# Changing a minibinder against ubiquitin-conjugating enzyme E2 B

Target, ubiquitin-conjugating enzyme E2 B: MSTPARRRLMRDFKRLQEDPPVGVSGAPSENNIMQWNAVIFGPEGTPFEDGTFKLVIEFSEEYPNKPPTVRFLSKMFHPNVYADGSICLDILQNRWSPTYDVSSILTSIQSLLDEPNPNSPANSQAAQLYQENKREYEKRVSAIVEQSWNDS

Starting binder: EALRRALRAFREAFRAFFERLRVARRRLGSSPRSRERLRQALREILEEFQDALGREFEEFEEEYEEEER

The two are predicted to dock like this:
Amino acid sequence: MSTPARRRLMRDFKRLQEDPPVGVSGAPSENNIMQWNAVIFGPEGTPFEDGTFKLVIEFSEEYPNKPPTVRFLSKMFHPNVYADGSICLDILQNRWSPTYDVSSILTSIQSLLDEPNPNSPANSQAAQLYQENKREYEKRVSAIVEQSWNDS
Amino acid sequence: EALRRALRAFREAFRAFFERLRVARRRLGSSPRSRERLRQALREILEEFQDALGREFEEFEEEYEEEER
Repeated sequence: MSTPARRRLMRDFKRLQEDPPVGVSGAPSENNIMQWNAVIFGPEGTPFEDGTFKLVIEFSEEYPNKPPTVRFLSKMFHPNVYADGSICLDILQNRWSPTYDVSSILTSIQSLLDEPNPNSPANSQAAQLYQENKREYEKRVSAIVEQSWNDS
Repeated sequence: EALRRALRAFREAFRAFFERLRVARRRLGSSPRSRERLRQALREILEEFQDALGREFEEFEEEYEEEER
């Protein structure tokens, strides 16, 4: 009936409701408790401010011993986000720990929006603009922020 | 079953949440004062969404425990 991964996901969801982080939220999808829909608001004071970004999170039955996969569904322009929306972030890969939960995953991704990692470029154009032309970088980010408001 | 009902309720909450975001953005515009009001509205919409999810989860837990008996 209920697996360890599924029981852990219910605890993760309970924590999201009882101690909600600022600007993030998520819940299991209608069709699959092992797949979640999530939303991240861009952090205040950053180029991503006021963006409402949709993500999907896919868990395996080895969760929390293995990290989930996380992908942006909203169009994104960020040095560490691939064109297909997948995310280059160490805690989702080699720095994963079973002590991380959905709340910490979402807040880490939100922080990544403001603090790109130059050592993990997934989008070379975004990475180059971030380092060499901040004005154009912020213009491109502003466009995807507006796009997130009308993304349906 | 309790799980199926809960998942539908979560989907409905997401749908309403995104609709409320779209409506708020259309109404409030982009002036400096309007942006501050928009931010406040978005925070309230998010908070209400999280509360709705929490209530549906609590109902699920109660219903699931009853079904287990």

All structures and binding effects described here are computed predictions, not laboratory measurements.

## Round 1: L53S and F57I

On the binder's second helix, L53 touches target F13 and A27, and F57 touches target M10, F13 and K14. What happens when both shrink?

Prediction: The pair is predicted to weaken binding greatly, and the starting binder remains the working design. No reliable pose emerges, possibly because too little nonpolar surface covers target F13.

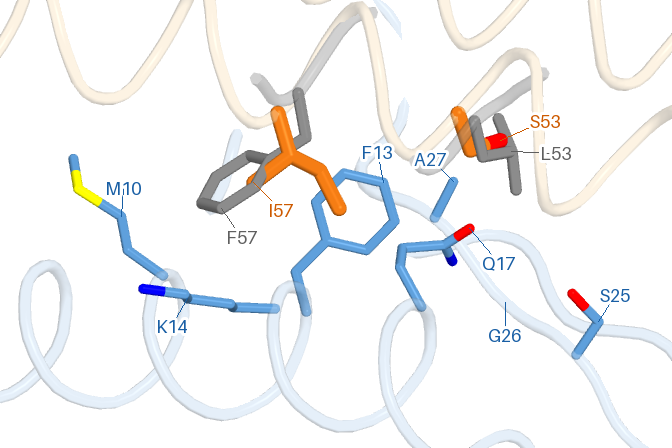
L53S and F57I near target M10, F13 and K14, with old side chains gray, new ones orange and target residues blue. Throughout, dashed lines are the polar contacts of just the one model drawn; only those that persist from model to model count as bonds in the text.

## Round 2: F18E and L53Y

Binder F18, on the first helix, meets target V39 and K54, while L53 meets target F13 and A27. How do glutamate and tyrosine fare?

Prediction: They are predicted to weaken binding sharply and are dropped. The pose is uncertain; a charge beside target V39 or crowding at binder position 53 could be responsible.

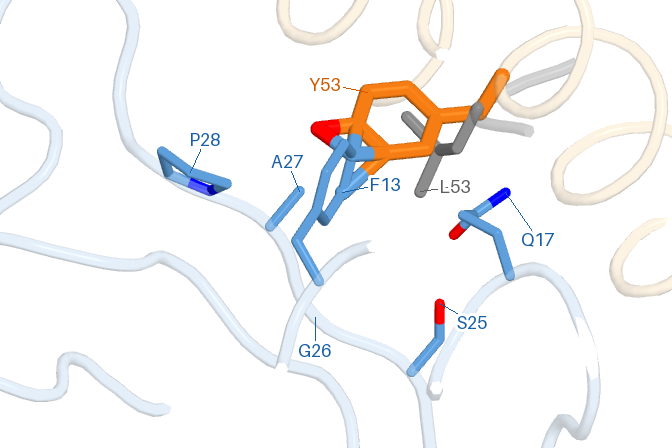
L53Y near target F13, A27 and P28.

## Round 3: L7V and F14Y

In the binder's first helix, L7 contacts target P28 and E30, and F14 contacts target G26, A27 and N37. What do a shorter chain and an added hydroxyl do?

Prediction: Together they are predicted to weaken binding, so neither stays. With no dependable pose, the cause is unresolved.

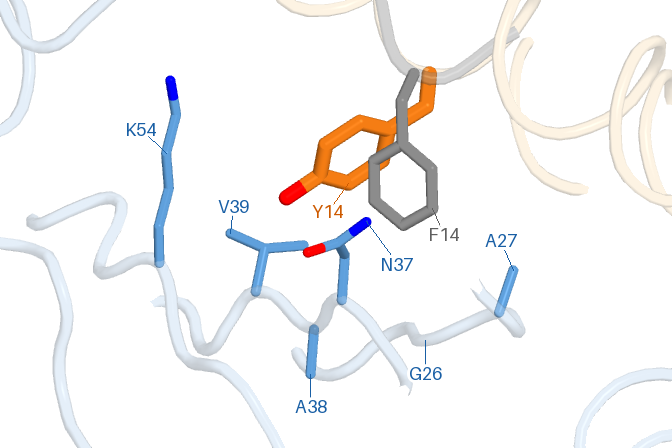
F14Y near target G26, A27 and N37.

## Round 4: L7A

Binder L7 rests against target P28 and E30. What if it alone becomes alanine?

Prediction: This is predicted to weaken binding, and leucine stays. A7 still touches target E30 but misses P28, suggesting that reach toward the proline matters.

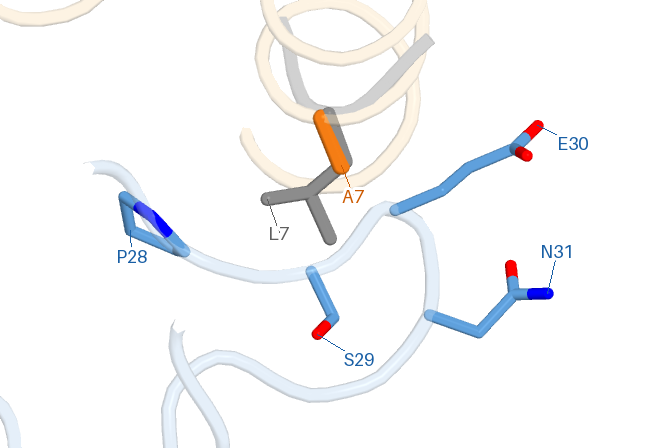
L7A beside target P28 and E30.

## Round 5: F10Y and R43I

Binder F10, on the first helix, touches target F13, A27 and P28; R43, on the second, forms a salt bridge with target E44. What follows from changing both?

Prediction: The combination is predicted to weaken binding and is discarded. No trustworthy pose results. Isoleucine cannot form the salt bridge, but its share of the loss is unknown.

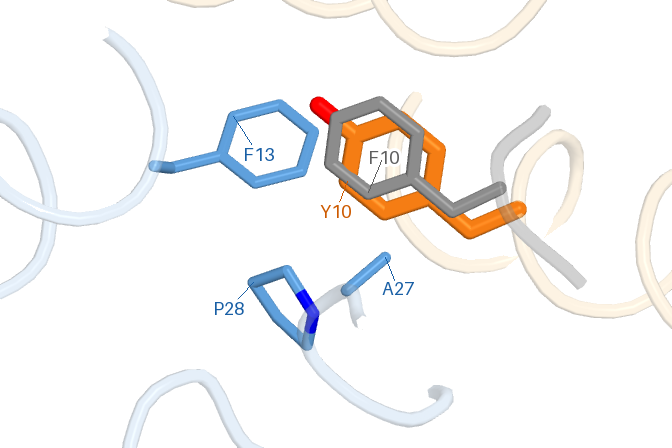
F10Y near target F13, A27 and P28.

## Round 6: F17N and R39Y

The binder's first-helix F17 lies against target V39 and F41, and its second-helix R39 pairs with target E49 and D50. How do asparagine and tyrosine compare?

Prediction: Both go, as the pair is predicted to weaken binding severely. The binder finds no settled pose, plausibly because a nonpolar contact and a complementary charge vanish together.

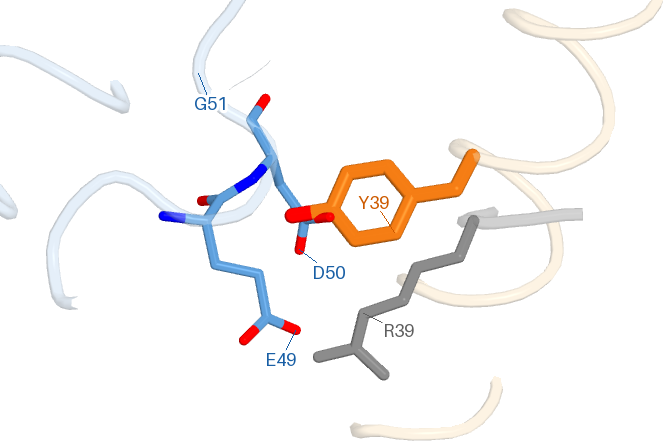
R39Y near target E49 and D50, with the variant laid onto the earlier design's pose.

## Round 7: L38F

Binder L38, in the second helix, has no consistent target contact. What does a ring do here?

Prediction: It is predicted to strengthen binding greatly and enters the working design. F38 meets target W149, as binder L21 and L28 now do too. A nonpolar cluster around the tryptophan likely outweighs the contacts lost by binder L46 and Q50.

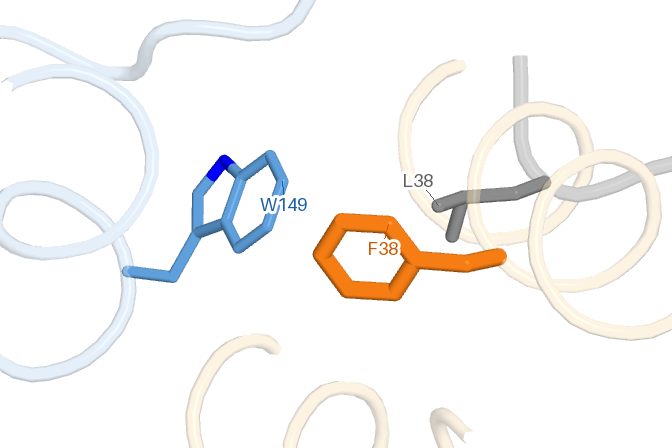
L38F beside target W149.

## Round 8: L3A and L53F

Binder L3, near the N-terminus, lacks a stable contact, and L53 now only grazes target Q17 and S25 through A27. What if one shrinks and the other grows?

Prediction: The changes are predicted to weaken binding substantially and are rejected. F53 reaches target Q17, but binder F10 loses target P28 and binder F17 loses target V39. The bulkier ring may shift the binder.

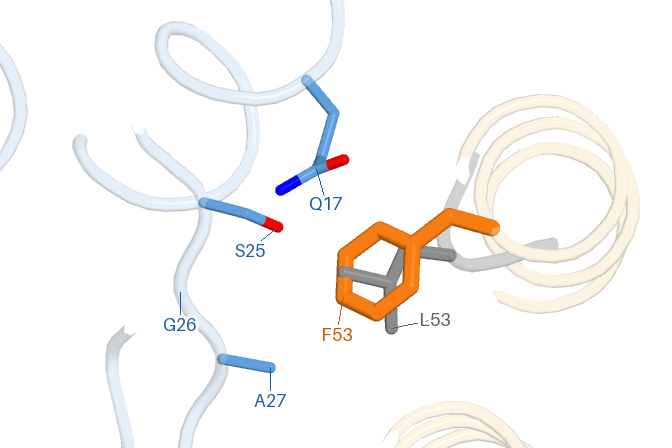
L53F near target Q17, S25 and A27.

## Round 9: L53V and F57Y

Binder L53 sits lightly on the target, while F57 touches target F13, K14 and Q17. What do valine and tyrosine bring?

Prediction: This pairing is predicted to weaken binding, leaving the working design unchanged. Y57 adds a hydrogen bond to target E18, but V53 only brushes target Q17. Contacts with target P28 and V39 again disappear, perhaps offsetting the new bond.

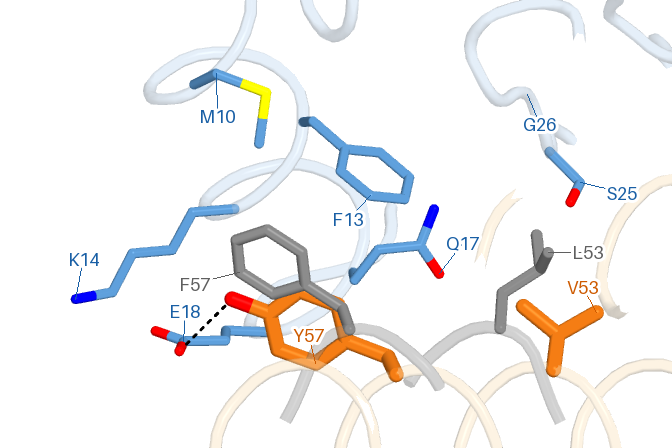
L53V and F57Y near target F13, Q17 and E18.

## Round 10: F60Y and E61K

Late in the binder's second helix, F60 touches target M10, and E61 forms a salt bridge with target K14. What comes of adding a hydroxyl and reversing the charge?

Prediction: The two are predicted to strengthen binding, and both carry forward. Y60 contacts target M10 and F13, while K61 lies loosely near target M10 and E18. Broader packing or attraction to E18 may help; neither change is isolated.

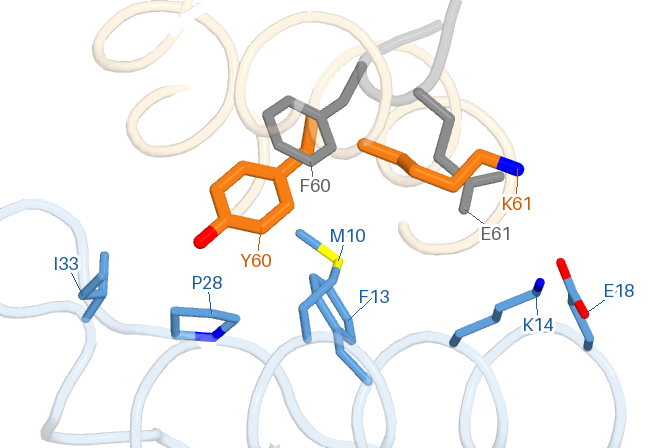
F60Y and E61K near target M10, F13, K14 and E18.

## Round 11: F14Y

Binder F14 now covers target G26, N37, A38 and V39. How does tyrosine fare alone?

Prediction: It is predicted to weaken binding markedly and is not kept. Y14 hydrogen-bonds to the backbone of target N37, but binder F17, F49 and Q50 lose contacts. In this setting, accommodating the hydroxyl seems to disturb the surrounding fit.

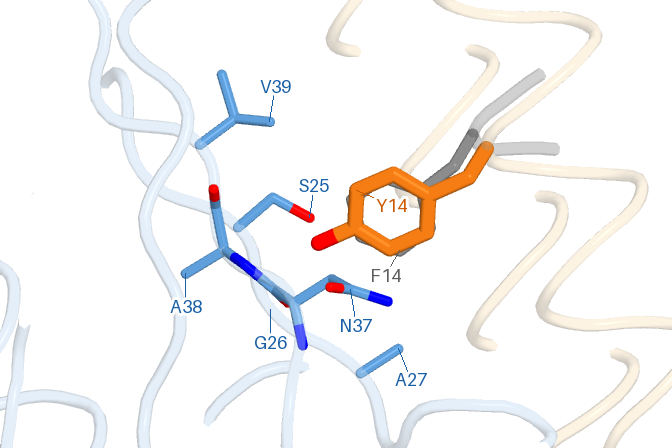
F14Y near target G26, N37 and V39.

## Round 12: L3F

Binder L3 makes no lasting target contact. What happens with phenylalanine?

Prediction: Leucine stays, since the change is predicted to weaken binding heavily. F3 reaches target M10 and I33, but binder L7 loses target I33 and binder F10 loses target P28. The ring may displace its neighbors.

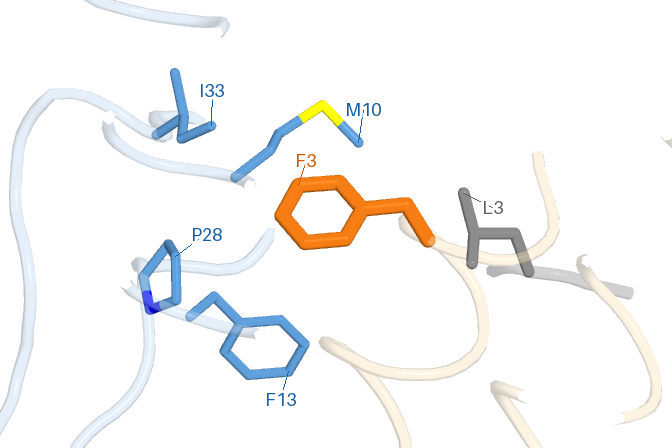
L3F near target M10 and I33, with the old binder laid onto the new pose.

## Round 13: F14S, L21I and E68A

Binder F14 covers target G26 and N37 through V39, first-helix L21 touches target T52 and W149, and C-terminal E68 hydrogen-bonds to target S2. What if all three change?

Prediction: The set is predicted to weaken binding greatly and is dropped. I21 keeps its partners and A68 finds target M10 and R11, but S14 has no regular contact. The missing ring is a likely, though unisolated, cause.

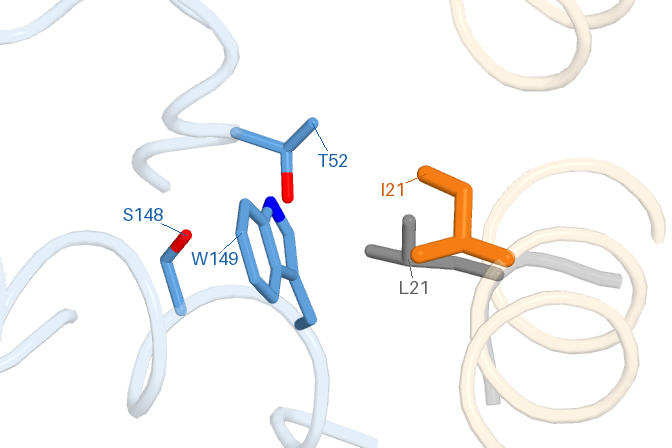
L21I near target T52 and W149.

## Round 14: R25E and L28Y

Binder R25, on the first helix, and L28, in the loop, both touch target W149. How do glutamate and tyrosine compare?

Prediction: They are predicted to weaken binding and are left behind. E25 still touches the tryptophan, but Y28 does not. A thinner cluster, or repulsion from target E146, could explain this.

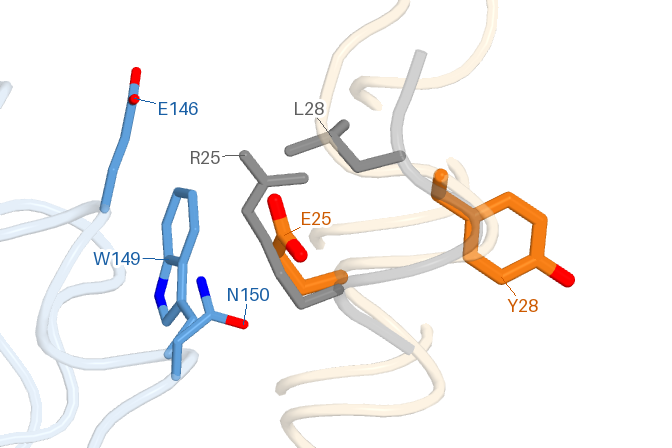
R25E and L28Y near target E146 and W149.

## Round 15: F14Y, R25E and F57L

Binder F14 contacts target G26 and N37 through V39, R25 meets target W149, and F57 meets target F13, K14 and Q17. What do these changes do together?

Prediction: The trio is predicted to weaken binding sharply, and none is retained. No credible pose remains to show why.

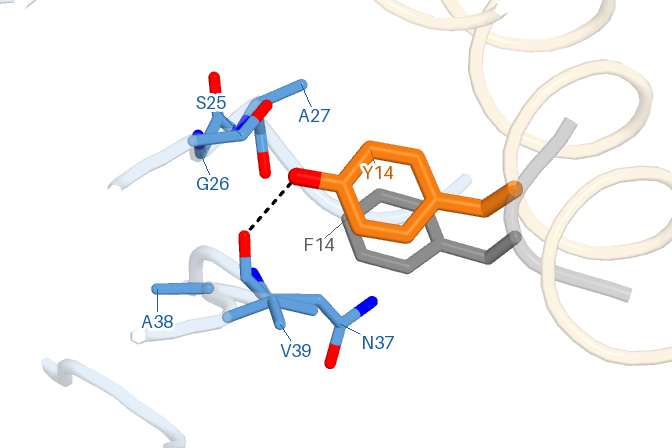
F14Y near target G26, N37 and V39.

## Round 16: F10Y, F14Y and F57Y

Binder F10 touches target F13, A27 and P28; F14 covers target G26 and N37 through V39; F57 meets target F13, K14 and Q17. What if each gains a hydroxyl?

Prediction: The combination is predicted to strengthen binding and becomes the working design. Y10 hydrogen-bonds to target Q17, Y14 to target S25 and the G26 backbone, and Y57 to target E18. Each change appeared in a losing round, so the gain may depend on a shared fit that gives every hydroxyl a partner.

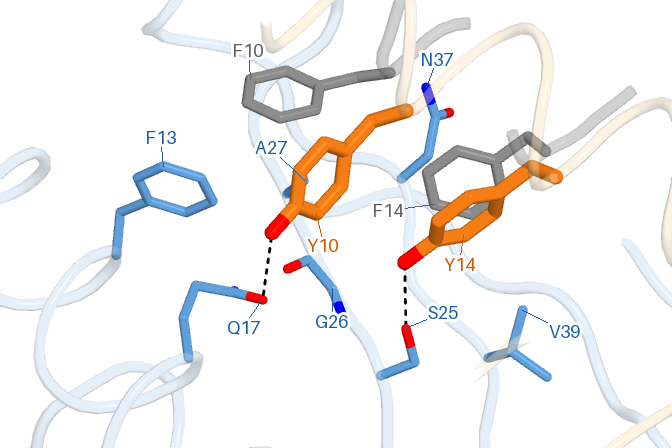
F10Y and F14Y near target Q17, S25 and G26.

## Round 17: L42Q

Binder L42, on the second helix, leans against target D50. What does a polar amide do there?

Prediction: It is predicted to weaken binding considerably, so leucine remains. Q42 hydrogen-bonds to target W149, but binder L21 loses that tryptophan. The amide probably disrupts the nonpolar cluster.

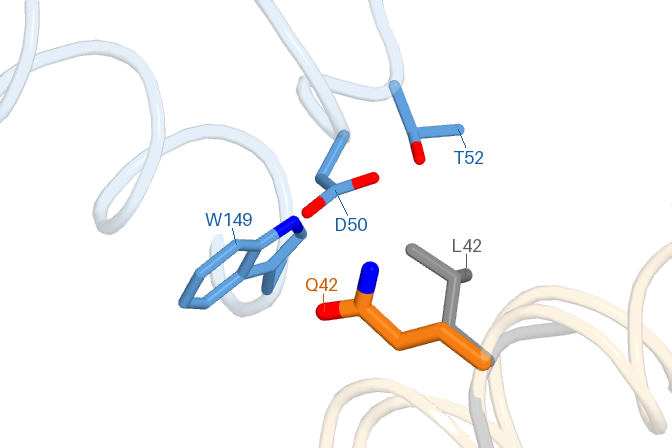
L42Q near target D50 and W149.

## Round 18: F17H, L21R and R39K

Binder F17 touches target F41 and T52, L21 touches target T52 and W149, and R39 pairs with target E49 and D50. How do the replacements fare?

Prediction: Collectively they are predicted to weaken binding greatly and are discarded. K39 keeps the salt bridges and R21 bonds to target S148's backbone, but H17 only skims its partners, and binder R25 and L28 leave target W149. Poorer nonpolar packing is the likely cost.

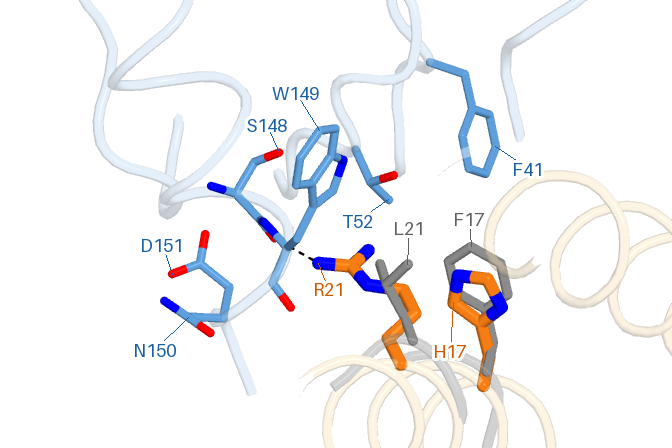
F17H and L21R near target F41, T52 and W149.

## Round 19: F49Q

Binder F49, in the second helix, only brushes target S25 and F41. What happens with glutamine?

Prediction: The change is predicted to weaken binding severely and is rejected. Q49 has no persistent target contact. So faint a lost contact hardly explains the result; the ring may support the binder's own fold.

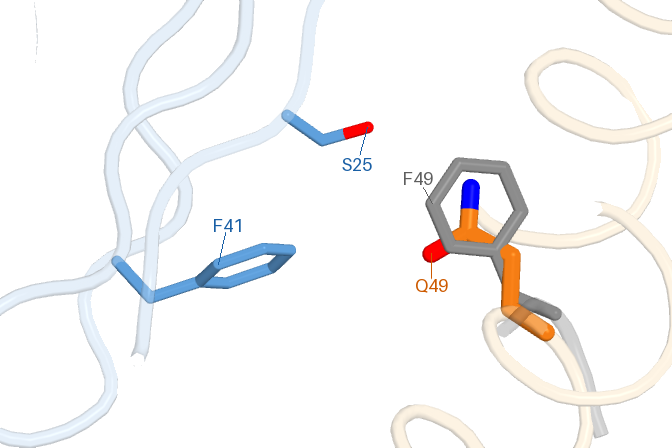
F49Q near target S25 and F41.

## The resulting design

The best design comes from round 16 and carries F10Y, F14Y, L38F, F57Y, F60Y and E61K. Together these changes are predicted to strengthen binding greatly over the start, with a confidently modelled interface.

Final binder: EALRRALRAYREAYRAFFERLRVARRRLGSSPRSRERFRQALREILEEFQDALGREYEEYKEEYEEEER

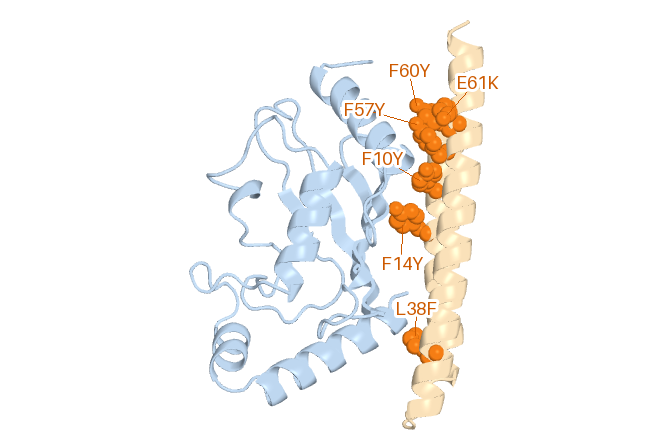
The final complex, with the target pale blue, the binder pale orange and side chains differing from the start as orange spheres.

## What this target wants

The predictions favor a nonpolar cluster around target W149, built from binder L21, L28 and especially F38, with leucine nearby at 42. They also favor aromatic rings at binder 17 and 18 over target V39, F41 and T52, and leucine at 7 reaching target P28.

Tyrosines at binder 10, 14 and 57 are favored as a set, bonding to target Q17, S25, G26 and E18 while their rings cover F13, A27 and V39. Tyrosine at 60 is favored together with lysine at 61. Positive side chains at binder 8, 11, 25, 39 and 61 complement target E30, E146, E49, D50 and E18.

The predictions disfavor a ring at binder 3, glutamine at 42 or 49, and tyrosine at 14 alone. Every replacement of binder L53 also loses, although always alongside another change. Above all, they disfavor gaining a hydrogen bond or contact at the expense of the surrounding packing.